User: One isoleucine, on a helix of a bacterial alpha/beta hydrolase, meets all three CDR loops of this nanobody.

Target: MAFANVNGQKIFYKDSGGRGPAVVLAHGFLMDSSMFDAQVAALSDKFRVVTWDERGFGQTEYDGKPFTYWDSANDCLALMTHLGIDSAVVGGMSQGGFLSLRAALTAPERVRALVLIDTAADNDGPEILAGYRQMVDTWVTHGPVDDLVNIIANIIIADERENPKWIAKWKARPKEAMVHPSGCLLERDDISARLGEIACPAIIIHGTNDTAISAERAEALRKGLRNAGDIVWVQGAAHAANLTHPHAVNPPLRAFLERVA

Starting nanobody: DVQLVESGGGLVQPGGSLRLSCAASGFTSSILQMGWFRQAPGKEREFIGAIFWSSGIAFYAVSEKGRFTISRDNSKNTLYLQMNSLRPEDTAVYYCAAITPGSKYPFLYNYWGQGTLVTVSS

Predicted complex (target, then binder):
């Protein structure tokens, strides 16, 4: 585990090392690099797996200013440069997918393939966004109160053993730390119209019980990308399929990586 | 049958106050939160505020200026909206709504009342 000073940020990352092809994975909103531990364990025998904490999460010490997923995509690319990685398979869960798509648009020569877990290219409509803004206002005003964090944990994770671990992490951080990462999330641009610019192969992995990103949005992502295969549906998984269902996620992910890396 | 029934609407003069009630019945699953919305003629439906049903913690639309207070009575399964310093622009149909675990989207209200009309006029 280490820190990289890139783009004016102190980015926390973990690097499995080795001489294999690089795979760089970004976590979802309110998560951190540890959500990929099962993927690191399953892949590090053949792949150099890099996981990192995005601005406002985990152990990353960012400048405390507003940012976008375009900035996060540039952080990913700068981290790759810091590590001597010229090109990699780039991916992530949810917001990690938002930034990975943007990395492929920004620097297509740096992104060999995409891993897109429980993610989309669009944004939510005004009614749904209004609901999320209400959640954020509640969190910033009253903190991560039990009603709120239990609802959020069941949206993202929905796992009896995992929920308490993540809720504890959320409660350990200052409530104001939510402000800029939530702004990044809710105000993100819709890049659906640009998916055709992405030529690299992609794997899409999606939980059947994901209410944060609907099955229809996962299908729209698949249809928009030039080289996406059939969606890998993870039966019974909510929004964090790689965390809760690694036995269903890891085999098709590995097979994809062996083909494209 | 699940029902949300608003009451307490009516005609009030500018500067006056009203208390709206929303009686909830027929729910077989828990209520996660309840909220108040309004719709003025020719306008989009507008969020006012909501309350987490278990804790009783209320939260409000960013545009809300502190004239309205949301509360609830768990024992009566009733949501309240106290409206003070009413203005003609508060004239609208006021709706209550609820979120249960069966909602299709996070934080999307999946049950709605029929509404109660509030008219603020001299």
């Amino acid at each position: 585990m280490a820190f990289a000073n890139v783009n004016g940020q102190k980015i926390f990352y973990k690097d499995s090392g080795g001489r294999g092809p690089a795979v760089v994975l970004a976590h979802g909103f309110l998560m951190d690099s540890s959500m990929f531990d099962a993927q690191v364990a399953a892949l590090s025998d053949k792949f150099r797996v890099v996981t990192w904490d995005e601005r406002g999460f985990g152990q990353t010490e960012y400048d405390g200013k507003p940012f976008t997923y375009w900035d996060s995509a540039n952080d990913c690319l700068a981290l790759m440069t810091h590590l001597g990685i010229d090109s990699a398979v780039v991916g992530g869960m949810s917001q990690g997918g938002f930034l990975s798509l943007r990395a492929a648009l920004t620097a297509p020569e740096r992104v060999r393939a995409l891993v897109l877990i429980d993610t989309a290219a669009d944004n939510d409509g005004p009614e749904i966004l209004a609901g999320y803004r209400q959640m954020v206002d509640t969190w910033v005003t009253h903190g991560p109160v039990d009603d709120l964090v239990n609802i959020i944990a069941n949206i993202i994770i929905a796992d009896e053993r995992e929920n308490p671990k993540w809720i504890a992490k959320w409660k350990a951080r200052p409530k104001e730390a939510m402000v800029h990462p939530s702004g990044c999330l809710l105000e993100r641009d819709d890049i659906s119209a640009r998916l055709g610019e992405i030529a690299c192969p992609a794997i899409i992995i999606h939980g059947t019980n994901d209410t944060a990103i609907s099955a229809e949005r996962a299908e729209a992502l698949r249809k928009g990308l030039r080289n996406a295969g059939d969606i890998v549906w993870v039966q019974g998984a909510a929004h964090a399929a790689n965390l809760t269902h690694p036995h269903a996620v890891n085999p098709p992910l590995r097979a994809f990586l062996e083909r494209v890396a | 049958d699940v029902q949300l029934v608003e009451s307490g609407g009516g005609l009030v003069q500018p500067g006056g106050s009203l208390r709206l009630s929303c009686a909830a019945s027929g729910f077989t699953s828990s209520i996660l939160q309840m909220g108040w919305f309004r719709q003025a003629p020719g306008k989009e439906r507008e969020f006012i505020g909501a309350i987490f049903w278990s804790s009783g913690i209320a939260f409000y639309a960013v545009s809300e200026k502190g004239r309205f207070t949301i509360s609830r009575d768990n024992s009566k399964n009733t949501l309240y909206l106290q409206m003070n310093s009413l203005r003609p622009e508060d004239t609208a149909v006021y709706y209550c709504a609820a979120i249960t675990p069966g909602s299709k989207y996070p934080f999307l209200y999946n049950y709605w009342g029929q509404g109660t009309l509030v008219t603020v006029s001299s």

How should I read the variants?

Expert: That residue is the target's Ile151, with numbering sequential along each chain rather than by an antibody scheme. All structures and outcomes here are computed predictions, not measurements. Each variant is made from, and compared with, the baseline, meaning the best design so far.

User: What do A58T in CDR2 and P106E in CDR3 do?

Expert: The variant ranks far lower. Ala58 only grazes the target's His142, but Pro106 nestles against its Tyr132, Ile155, Thr211 and Ala212. The mutant has no reliable pose. A charged glutamate plausibly suits that largely nonpolar patch poorly, though neither mutation is tested alone.

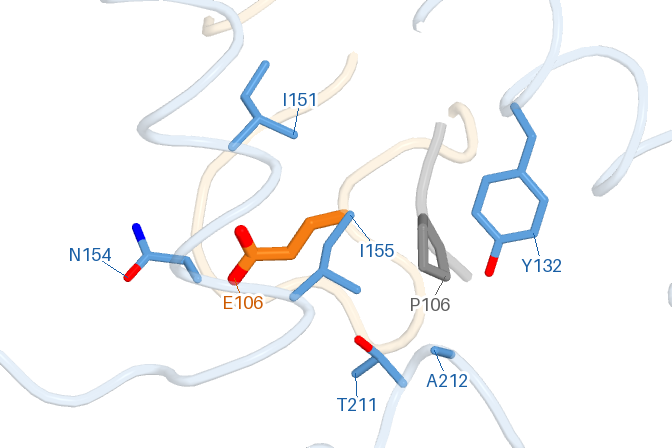
P106E is shown near target Tyr132, Ile155, Thr211 and Ala212, with the old side chain gray, the new one orange and target residues blue. These views use one predicted model apiece and draw its polar contacts as dashes; the text follows the consensus of the predictions, so the two can differ.

User: And F52T, in CDR2?

Expert: It is predicted to weaken binding greatly. Phe52 lies against the target's Thr138, Asp147, Leu148 and Ile151. Threonine is probably too small to cover that surface, and the nanobody can no longer be placed with confidence.

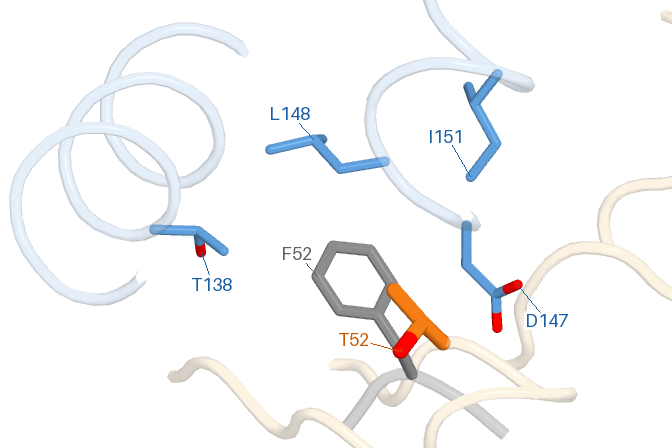
F52T is shown with target Thr138, Asp147, Leu148 and Ile151.

User: What about I57H with A58Y?

Expert: This CDR2 pair is expected to hurt badly. Ile57 rests on the target's His142 and Val145, and no dependable pose remains after the change. A more polar residue at 57, a bulky ring at 58, or both could be responsible.

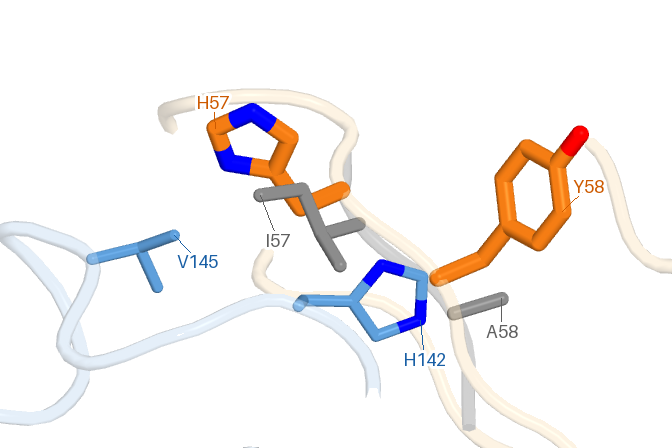
I57H and A58Y appear beside target His142 and Val145.

User: How does F107R in CDR3 fare?

Expert: It is predicted to destabilize the complex severely. Phe107 sits among the target's Gly131, Tyr132, Met135, Leu148, Ile151 and Ile155. Arginine would bring a charge into this hydrophobic pocket, which likely explains why the variant finds no convincing placement.

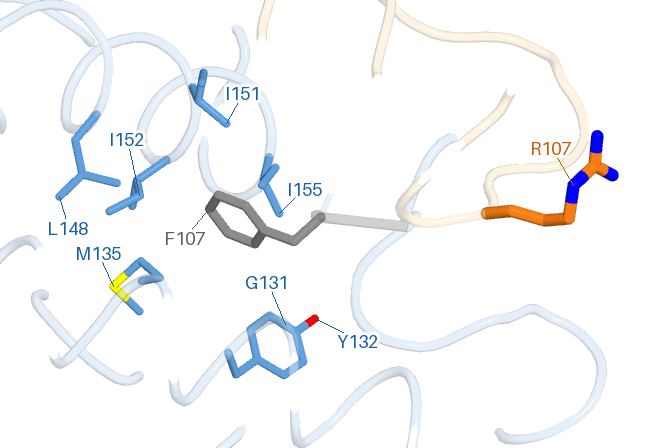
F107R, laid onto the baseline's pose, is shown among target Tyr132, Met135, Leu148, Ile151 and Ile155.

User: Suppose I57K is combined with K104R in CDR3.

Expert: That ranks far lower, and the pose becomes uncertain. Lys104 only brushes the target's Thr211, and arginine keeps its charge. Suspicion therefore falls more on the lysine replacing Ile57 against target His142 and Val145, although the pair cannot prove it.

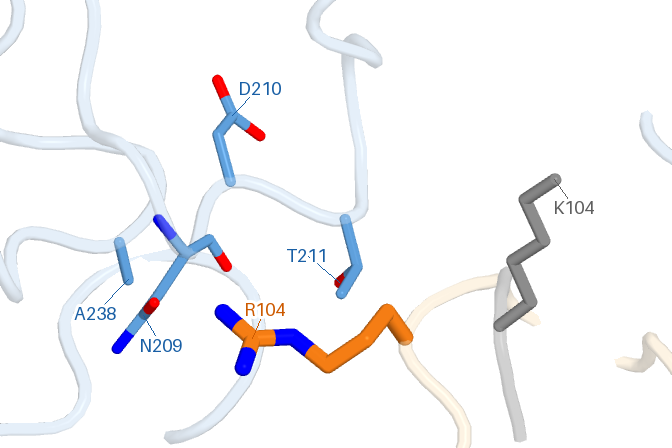
K104R, laid onto the baseline's pose, is shown near target Asn209, Asp210 and Thr211.

User: What about L32V in CDR1 with I57L?

Expert: The variant ranks higher and becomes the baseline. Val32 touches the target's Ile151 as leucine does, while Leu57 keeps target Val145 but loses His142. Both positions stay hydrophobic, yet the contacts neither explain the gain nor assign it to one mutation.

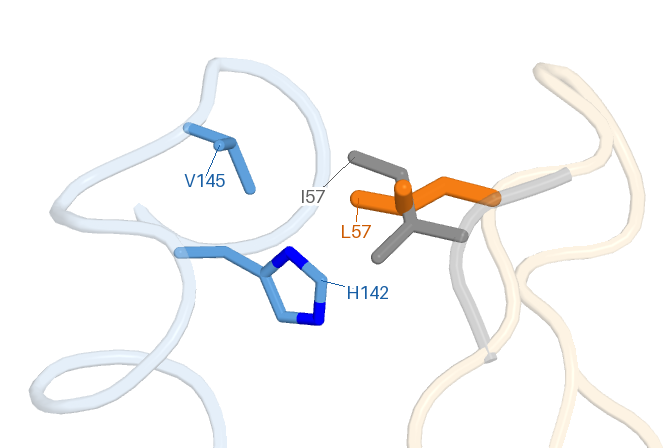
I57L is shown beside target His142 and Val145.

User: And F59Y, in CDR2?

Expert: It is expected to hurt. Phe59 leans on the target's Thr138; tyrosine keeps that contact and adds packing and a hydrogen bond with target Gln134. Elsewhere, the binder's Val32, Pro106 and Phe107 lose their respective contacts with Ile151, Thr211 and Tyr132. Accommodating the hydroxyl may shift the nanobody, costing more than the bond returns.

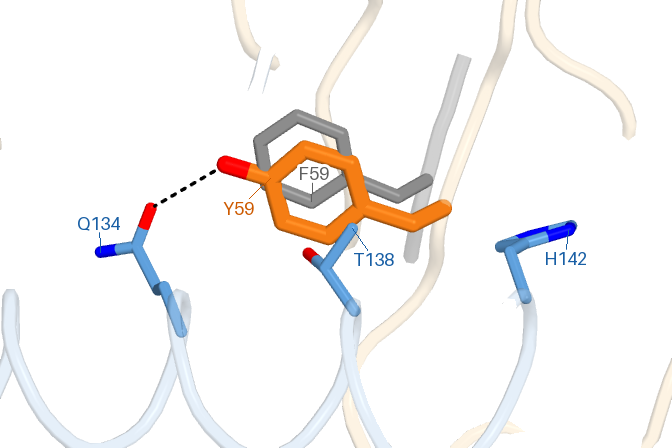
F59Y appears with target Gln134, Thr138 and His142.

User: What does S55H do in the same loop?

Expert: Predicted binding weakens sharply. Ser55 hydrogen-bonds to the target's Asp147, whereas the histidine variant has no trustworthy pose. The ring probably cannot fit where the small hydroxyl meets the carboxylate.

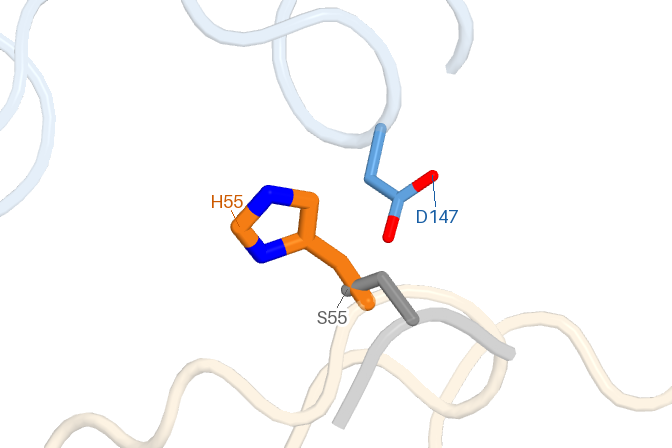
S55H is shown beside target Asp147.

User: And S55K?

Expert: It also ranks far lower, with no settled pose. Lysine could in principle pair with the target's Asp147, so serine's short reach and hydrogen-bond geometry seem to matter more than complementary charge.

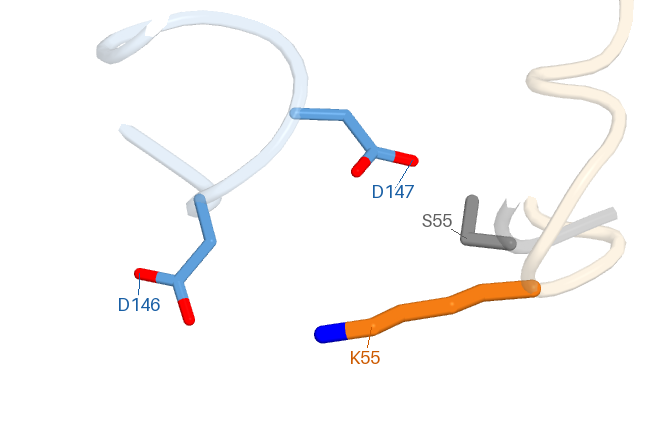
S55K is shown near target Asp146 and Asp147.

User: How about Y105F and P106G in CDR3?

Expert: Together they are predicted to destabilize the complex greatly. The ring at 105 moves from the target's Ile128 to its Tyr132 and Ala212. Proline's packing on target Ile155 and Thr211 gives way to a glycine that merely skims Ile151 and Ile155. The binder's Phe107 also loses Tyr132, though its Phe59 gains Gln134. A more flexible, rearranged loop is a plausible cause.

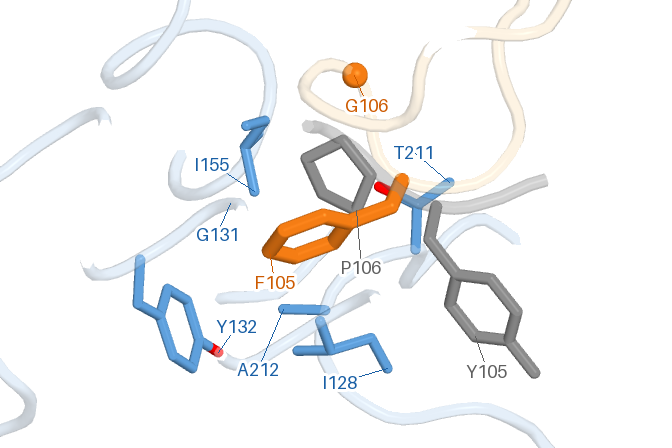
Y105F and P106G appear with target Ile128, Tyr132, Ile155, Thr211 and Ala212.

User: What happens with Q33I in CDR1?

Expert: It is expected to help, and it joins the baseline. Gln33 lightly touches the target's Gln134 and Ile151, and isoleucine grazes only Ile151. A nonpolar side chain may suit that neighbor better, but the contacts offer little explanation, especially as the binder's Phe107 loses Tyr132 and Ile155.

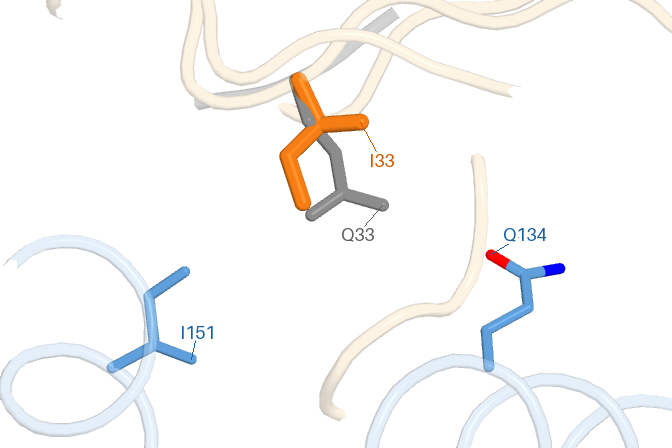
Q33I is shown with target Gln134 and Ile151.

User: And F52V together with F59T?

Expert: This variant ranks far lower and cannot be positioned reliably. It removes the ring spanning the target's Thr138, Asp147, Leu148 and Ile151, along with the other ring on Thr138. Given F52T, losing Phe52 may be enough to account for it.

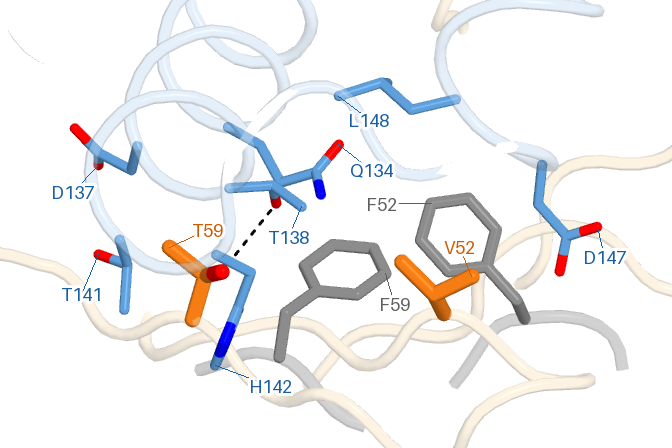
F52V and F59T appear near target Gln134, Thr138, Asp147 and Leu148.

User: What about S55R with F59Y?

Expert: The pair is predicted to weaken binding drastically, leaving no credible pose. Arginine removes the serine hydroxyl that bonds to the target's Asp147, echoing the other large replacements there. Tyrosine, beside target Thr138, is already unfavorable alone.

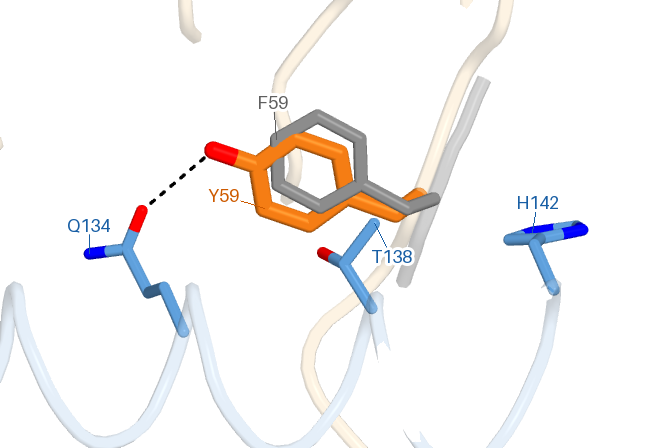
F59Y is shown near target Gln134, Thr138 and His142.

User: And F52T with F59N?

Expert: A large destabilization is predicted. Small polar side chains replace both rings that meet the target's Thr138, and the binding mode becomes unclear. Since F52T alone is very damaging, this says little about asparagine.

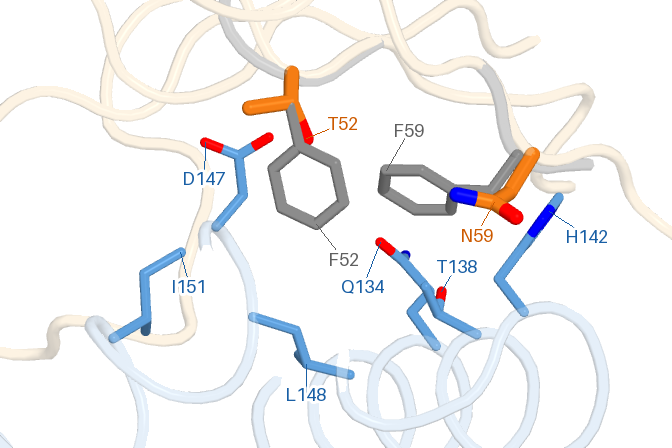
F52T and F59N, laid onto the baseline's pose, appear with target Thr138, Asp147, Leu148 and Ile151.

User: How do A58P and P106G fare?

Expert: They rank lower. Proline at 58, like alanine, hardly reaches the target's His142, while glycine at 106 reduces packing on target Ile155 to a faint touch. That fits a preference for Pro106, though a backbone effect at 58 is also possible.

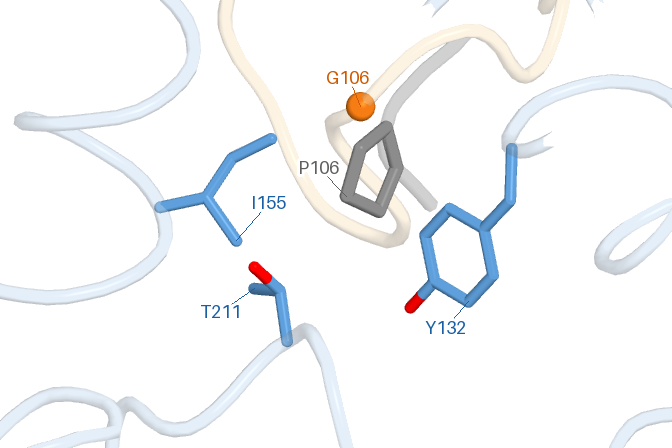
P106G is shown with target Tyr132, Ile155 and Thr211.

User: What about V32L with F59T?

Expert: This pair is predicted to strengthen binding greatly, and both mutations are kept. The restored Leu32 still meets the target's Ile151, and Thr59 retains the contact with its Thr138. Elsewhere, the binder's Ile33 now packs against Ile151, Pro106 against Ala212 and Phe107 against Tyr132, while its Tyr109 loses a hydrogen bond to Gln134. The loops may seat more snugly, but neither mutation can be credited alone.

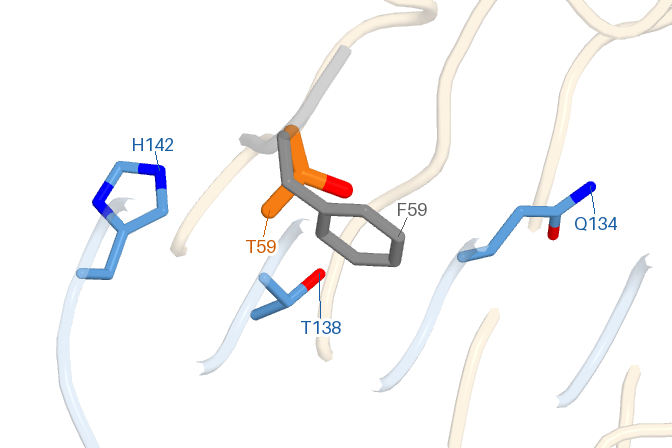
F59T appears beside target Gln134, Thr138 and His142.

User: Which design is best overall?

Expert: That last variant, which ranks far higher than the start and has a confidently predicted interface. It carries Q33I, I57L and F59T.

Final nanobody: DVQLVESGGGLVQPGGSLRLSCAASGFTSSILIMGWFRQAPGKEREFIGAIFWSSGLATYAVSEKGRFTISRDNSKNTLYLQMNSLRPEDTAVYYCAAITPGSKYPFLYNYWGQGTLVTVSS

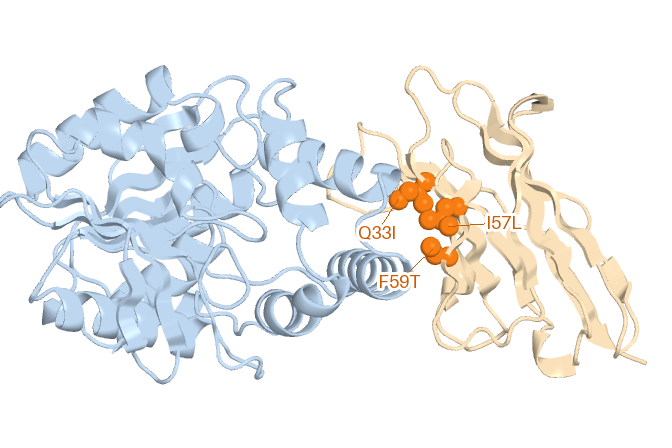
The whole final complex is shown with the target pale blue, the binder pale orange and the side chains that differ from the start as orange spheres.

User: So what does this target want from a binder?

Expert: The predictions favor hydrophobic coverage of the helical surface around its Ile151. On the binder, that means phenylalanine at 52 and 107, supported by aliphatic side chains at 32 and 33. They also favor a small serine at 55 to hydrogen-bond with target Asp147, and a rigid proline at 106 against target Ile155. Leucine at 57, on target Val145, and threonine at 59, on target Thr138, do well, though the evidence for each comes from paired mutations.

They disfavor shrinking Phe52, putting a charge at 107 and placing large side chains at 55. Variants that replace Pro106 or make position 57 polar also rank lower, always alongside another mutation. And as Tyr59 suggests, an added hydrogen bond may not be worth the packing lost elsewhere.